User: The site on the bacterial protein Aec32 is mostly beta strand, with backbone hydrogen-bonding groups, nonpolar side chains and charges of both signs. How can an 84-residue minibinder cover the nonpolar parts while satisfying the polar ones?

The target sequence is MANPVYLTLNGELQGLISSGCSSMPSIGNKAQIAHQDQIMVTSLSHGLSRAQNVNHQELTITKPVDKSSPLLGKAISENECLTCDFVFYRTNRFGINEPYYKLKLANARLSNIGLTVPHTINDSPGQAEESVSFTYESINWEHSVAGTSAYSLWSERIF

The starting binder is STPYDLMLENGLSYRDARAVLRAFAREARPGRVFVFDGEDARREKREMRRLFLRAARRVRRRRGIRNFSEADFERVVDRFLRDN

Here is the predicted structure of the unmutated complex.
Amino acid sequence: MANPVYLTLNGELQGLISSGCSSMPSIGNKAQIAHQDQIMVTSLSHGLSRAQNVNHQELTITKPVDKSSPLLGKAISENECLTCDFVFYRTNRFGINEPYYKLKLANARLSNIGLTVPHTINDSPGQAEESVSFTYESINWEHSVAGTSAYSLWSERIF
Amino acid sequence: STPYDLMLENGLSYRDARAVLRAFAREARPGRVFVFDGEDARREKREMRRLFLRAARRVRRRRGIRNFSEADFERVVDRFLRDN
């Protein structure tokens, strides 16, 4: 199994939305004690592009249906201001799973939630997943091992 | 943690913290990325510090913020920069 990304998600209205999200009652056999209060992220897509100035793009993740799923419905409905703290893991040369990269969004908002349940007869290996997209006002990247970092603002979202 | 998170953690209201972040975005050029690596790291950190504190002082005055001093804003940005 490839190394998941884990998300700590705080909301201005609801507090720690990711609380209990990687617990056994929340995601079953995917549960991880070390990440109990984090959302298990199964894919993440983000980019910057440049024409004259840097253009930020929305950050989109996929996740299993978990304890946060109804809370995200409220967050998008209320346009709740969110803080996102993503931690990336890799297997080091000793076979140990280590955190190595962090990506943090501040003043983020949900722009989209999509739920997909694959055809339960024709695509029996597929499981329910959610896609979740964030806009944000600022982003911070950190390579925890190499000791480099960067910080930027999405000017068009702030105004 | 980001400067926004640190402002909230230290007791600044959501509305005031957002106002500071927006003013800071105006002080920085559009799409500015501060990179904290190598020989340029100290220059980048000084620049970010200068722009953030200029924005914070302007917002503090404009909005009459009394429960969060200039020194509090300095602690916020200095902690962020120390951690990055």

Expert: Each candidate can be compared with the parent sequence, meaning the best design so far. All structures and outcomes here are computed rather than measured, so real binding may differ.

User: Assume the binder takes Thr2 to Val and Ala25 to Val. Is binding predicted to drop?

Expert: Yes, it's predicted to drop. In the parent sequence, loop residue Thr2 rests on target Ala106, and Ala25, in the second helix, on target Ile158. The candidate has no reliable bound structure, so the cause is unclear.

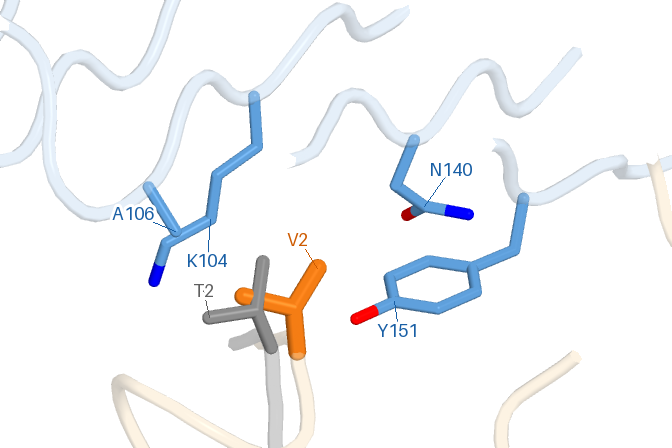
Thr2 to Val, with the old side chain gray, the new one orange, and target Lys104, Ala106, Asn140 and Tyr151 blue. In every panel, a dashed line is a polar contact in that particular model; the text follows the consensus of the predictions, so the two can differ.

User: Does Phe36 to Arg strengthen the binder's hold?

Expert: No, predicted binding gets weaker. Phe36, in the binder's strand, lies against target Ser149 and pairs with its backbone. The candidate cannot be placed with confidence; a flexible, charged side chain may support that pairing less well than a ring.

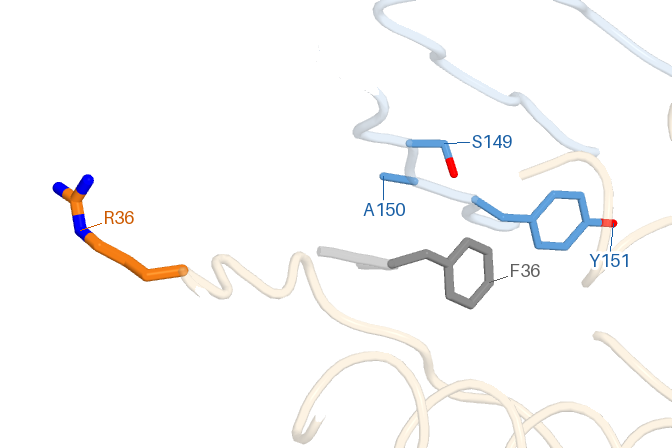
Phe36 to Arg, laid onto the parent's pose, beside target Ser149, Ala150 and Tyr151.

User: Is Gly31 to Leu an improvement over the parent sequence?

Expert: No, it's a predicted step backward. Gly31 sits in a loop, grazing target Val54, Ser152, Leu153 and Ser155. With leucine the binder's placement is uncertain, perhaps because the loop needs glycine's small size or backbone freedom.

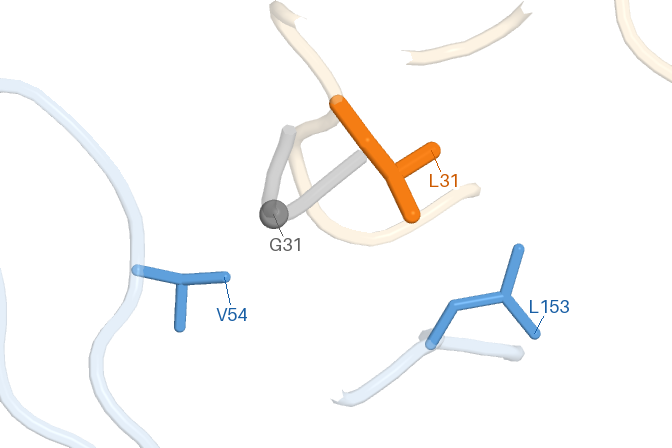
Gly31 to Leu, near target Val54 and Leu153.

User: Evaluate Phe24 to Met with Phe52 to Tyr: better binder, worse, or equivalent?

Expert: Equivalent, by prediction. In the second helix, Phe24 touches target Tyr151 and Leu153, while methionine keeps only Leu153. Position 52, in the third helix, makes no lasting target contact either way. Neither change is kept.

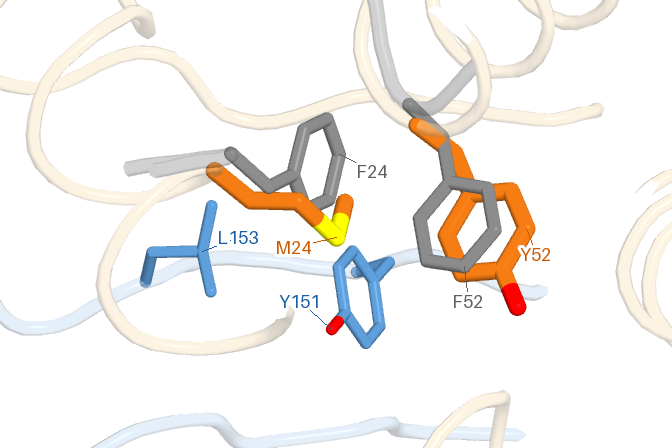
Phe24 to Met and Phe52 to Tyr, with target Tyr151 and Leu153.

User: Should I prioritize Ser1 to Asp with Tyr14 to Arg?

Expert: There's no particular reason to; predicted binding is about the same. Asp1 forms a salt bridge with target Lys104, which serine only brushes. In the second helix, Arg14 keeps tyrosine's contact with target Glu12 and adds a salt bridge there. The cost of taking these charges from water may offset their attraction. The parent sequence stays.

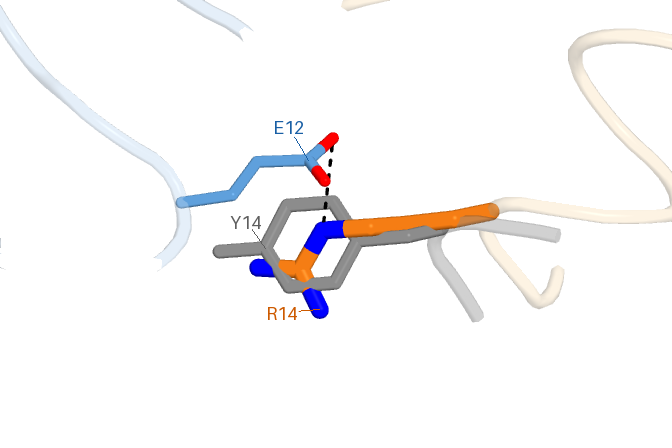
Tyr14 to Arg, beside target Glu12.

User: Assume Thr2 to Trp and Pro30 to Ser are introduced. Is binding predicted to drop?

Expert: No, it's predicted to stay level. Trp2 keeps threonine's contact with target Ala106 and adds Lys104 and Tyr151, while loop position 30 touches target Asn53 either way. Binder Phe80 and Asn84 lose some packing, possibly cancelling the gain. Neither change carries forward.

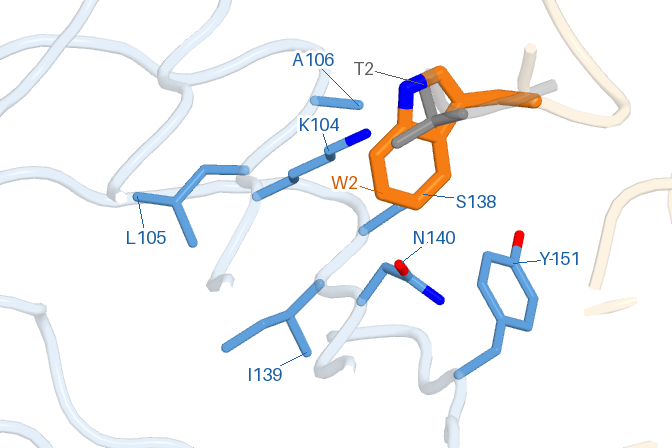
Thr2 to Trp, with target residues including Lys104, Ala106 and Tyr151.

User: Does Tyr14 to Trp strengthen the hold on the target?

Expert: Yes, it strengthens predicted binding. Tyrosine lies against target Glu12, whereas tryptophan also covers target Gly11, Cys81, Leu82 and Thr83. Its larger ring probably shields more of this patch from water. This candidate becomes the parent sequence.

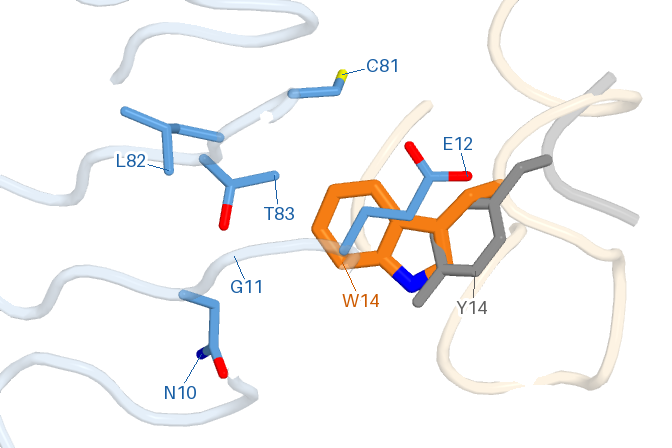
Tyr14 to Trp, against target Asn10, Gly11, Glu12, Cys81, Leu82 and Thr83.

User: Is Asn84 to His an improvement over that parent?

Expert: No, it's predicted to be on par, and isn't kept. At the binder's C-terminus, asparagine hydrogen-bonds to target Asn140 and Ser149. Histidine keeps the Asn140 bond and touches target Glu142 and Ser149, but loses the bonds to Ser149, apparently an even trade.

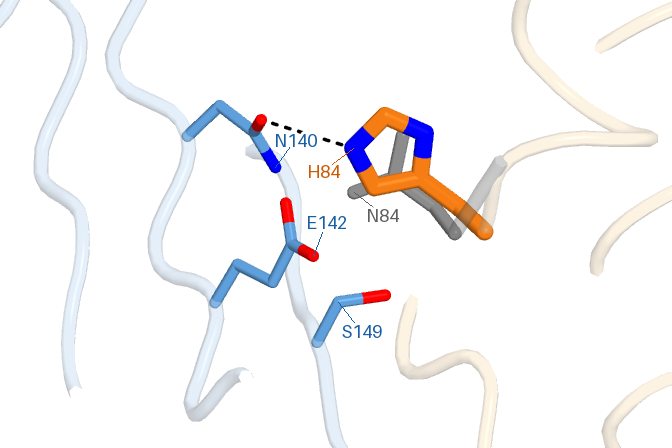
Asn84 to His, near target Asn140, Glu142 and Ser149.

User: Evaluate Arg22 to Lys with Val33 to Ser: better, worse, or equivalent?

Expert: A far worse binder, by prediction. Arg22, in the second helix, leans on target Glu137, though near the like charge of target Arg109. Loop residue Val33 meets target Ser152. No dependable complex emerges for the candidate, so neither change can be singled out.

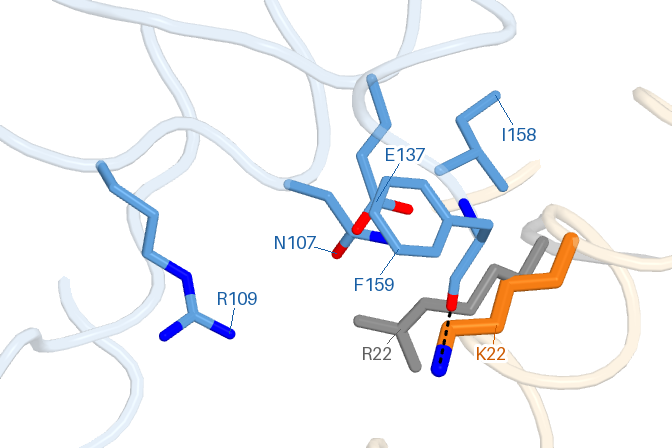
Arg22 to Lys, with target residues including Arg109, Glu137 and Phe159.

User: Should I prioritize Tyr4 to Trp with Phe24 to Met?

Expert: Yes, predicted binding rises greatly. In the first helix, Trp4 keeps tyrosine's contacts with target Thr83, Ala106 and Asn107, reaches Cys81, and hydrogen-bonds to Thr83. Met24 again keeps target Leu153 and gives up Tyr151. Tryptophan's broad ring and NH donor plausibly suit this partly polar patch, though its effect isn't isolated. Both changes join the parent sequence.

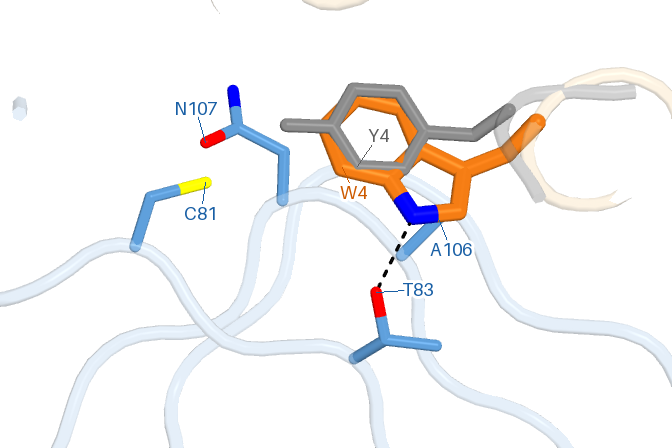
Tyr4 to Trp, against target Cys81, Thr83, Ala106 and Asn107.

User: Assume Pro30 to Lys and Asn84 to His are introduced. Is binding predicted to drop?

Expert: No, it's predicted to rise. Pro30 only skims target Ser155 and Glu156, while lysine lies along target Asn53 and Glu156 and forms a salt bridge with the latter. His84 still touches target Ser149, without asparagine's hydrogen bonds. Histidine alone is neutral in an earlier parent, which suggests that Lys30 supplies the gain. Both are kept.

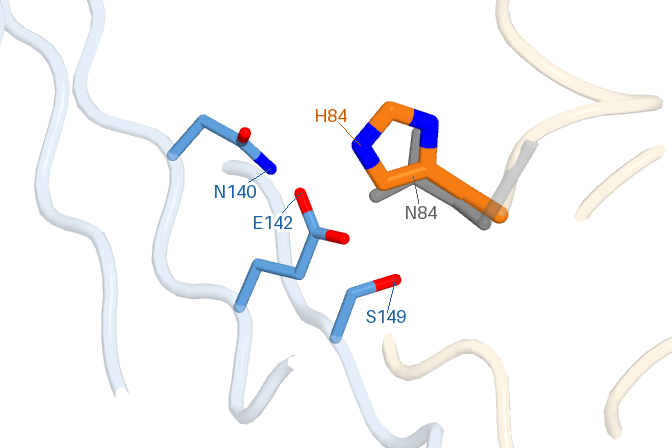
Asn84 to His, beside target Asn140, Glu142 and Ser149.

User: Does Arg15 to Tyr with Phe36 to Lys strengthen binding?

Expert: No, predicted binding gets much weaker. Arg15, in the second helix, hardly reaches target Glu12, while Phe36 pairs with target Ser149. The candidate's binding geometry is unresolved. As with arginine, a positive charge may be unsuitable at position 36, though Tyr15 could contribute.

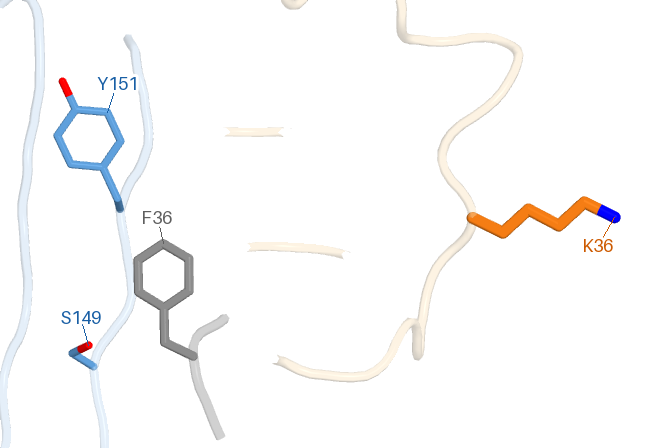
Phe36 to Lys, laid onto the parent's pose, beside target Ser149 and Tyr151.

User: Is Asp5 to Ser with Phe80 to Trp an improvement?

Expert: No, it's a large predicted step backward. In the first helix, Ser5 loses aspartate's faint contact with target Thr83 and Lys104. In the fourth, either ring at position 80 meets target Tyr151. These contacts don't explain so large a loss.

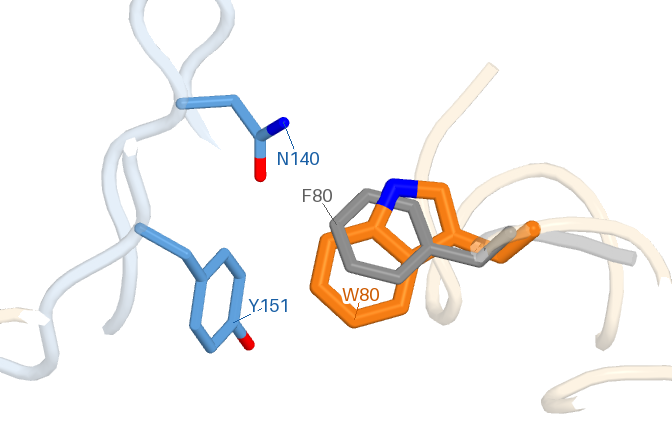
Phe80 to Trp, near target Asn140 and Tyr151.

User: Evaluate Met48 to Leu: better, worse, or equivalent?

Expert: Equivalent, as modelled. Both side chains reach target Tyr151 from the third helix, so a similarly sized nonpolar residue seems to serve. The parent sequence keeps methionine.

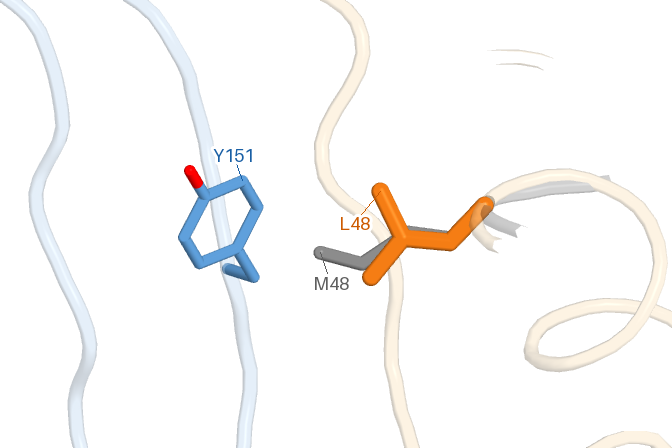
Met48 to Leu, against target Tyr151.

User: Should I prioritize Thr2 to Asp with Trp4 to Thr?

Expert: No, deprioritize it; predicted binding falls. Asp2 still touches target Lys104 but loses Asn140. Thr4 retains only target Ala106, giving up Cys81, Asn107 and Thr83, hydrogen bond included. Threonine is probably too small to span the patch, although Asp2 may share the blame.

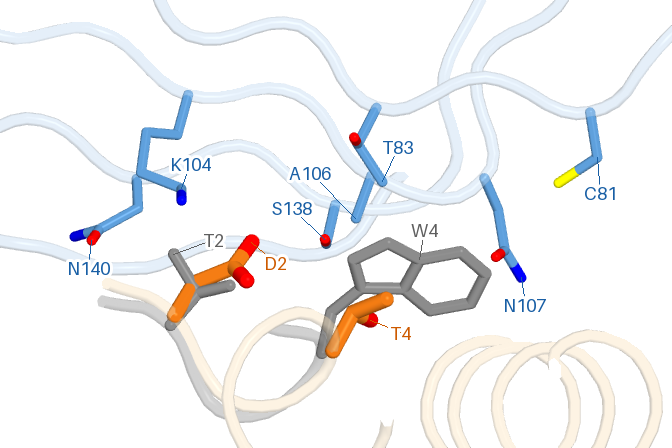
Trp4 to Thr and Thr2 to Asp, with target residues including Cys81, Thr83, Lys104, Ala106 and Asn140.

User: Assume Phe36 to Gly and His84 to Asn are introduced. Is binding predicted to drop?

Expert: Yes, it's predicted to drop sharply. Gly36 loses phenylalanine's packing and backbone pairing with target Ser149, while Asn84 swaps histidine's packing on that serine for a backbone hydrogen bond. Glycine's flexibility may loosen the strand, though the two effects aren't separated.

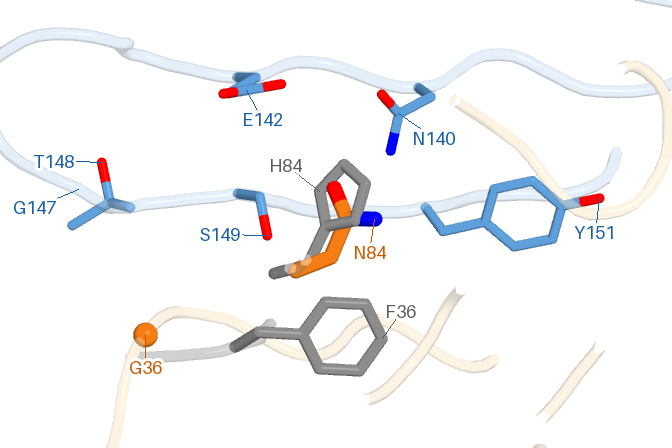
His84 to Asn and Phe36 to Gly, with target residues including Asn140, Thr148, Ser149 and Tyr151.

User: Does Leu8 to Ser with Met48 to Val strengthen the hold?

Expert: No, predicted binding gets far weaker. Ser8, in the first helix, loses leucine's light touch on target Thr83, and Val48 no longer reaches target Tyr151. Binder Trp4 also loses its hydrogen bond to Thr83. Both replacements are smaller and less favorable in helices, so either might unsettle the packing.

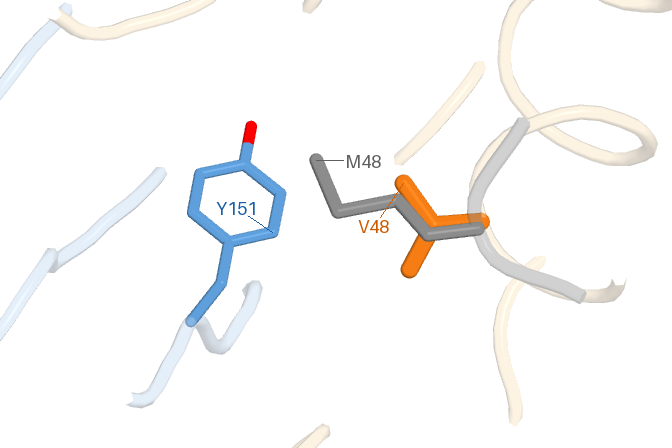
Met48 to Val, near target Tyr151.

User: Is Arg18 to Met with Phe80 to Ile an improvement?

Expert: No, it's predicted to be a large step backward. Arg18, in the second helix, forms a salt bridge with target Glu12 and touches Cys81 and Asn107. Methionine removes a like-charge pairing with target Arg109 but keeps only Asn107. Ile80 loses phenylalanine's contact with target Tyr151, and binder Phe34 stops packing there too. Either set of losses could matter.

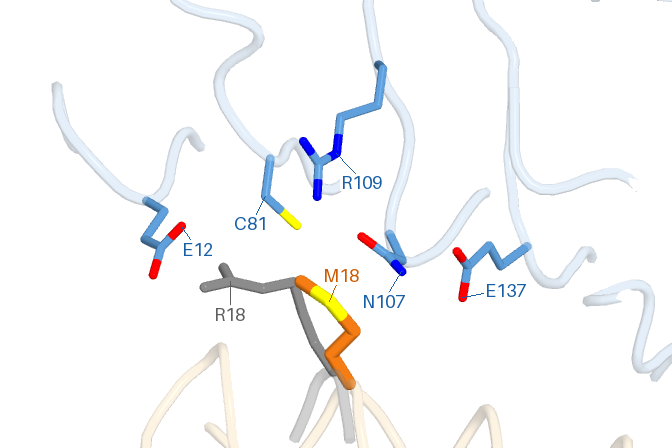
Arg18 to Met, with target Glu12, Cys81, Asn107, Arg109 and Glu137.

User: Which design is best overall?

Expert: The one carrying Tyr4 to Trp, Tyr14 to Trp, Phe24 to Met, Pro30 to Lys and Asn84 to His. It is predicted to bind far better than the start, with a confidently modelled interface.

Its sequence is STPWDLMLENGLSWRDARAVLRAMAREARKGRVFVFDGEDARREKREMRRLFLRAARRVRRRRGIRNFSEADFERVVDRFLRDH

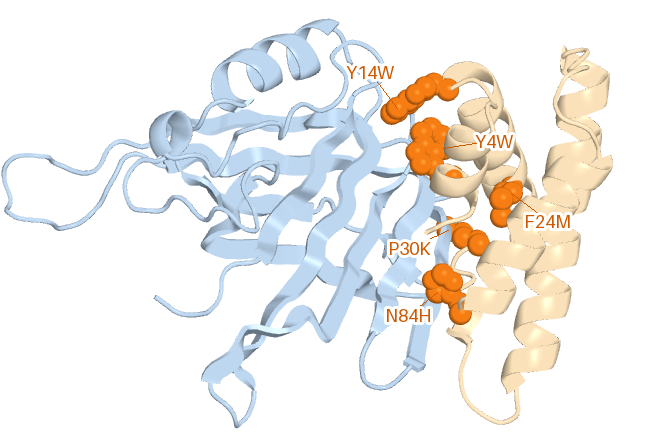
The final complex, with the target pale blue, the binder pale orange, and side chains that differ from the start as orange spheres.

User: What does this target want from a binder?

Expert: The predictions favor tryptophans at binder positions 4 and 14, covering neighboring patches around target Cys81. They also favor a binder strand whose Phe34 and Phe36 pair with the backbone of target Tyr151 and Ser149, with methionine or leucine at 48 and phenylalanine at 80 against that tyrosine. The best design's salt bridges join binder Lys30 to target Glu156 and binder Arg18 to target Glu12, though extra charge pairs don't automatically help. Binder positions 24 and 84 seem more tolerant.

The predictions argue against arginine at binder position 36 and leucine in place of Gly31. Less certainly, because the evidence comes from paired changes, they also disfavor lysine or glycine at 36, a small residue at 4, valine at 48, and replacing Arg18 or Phe80.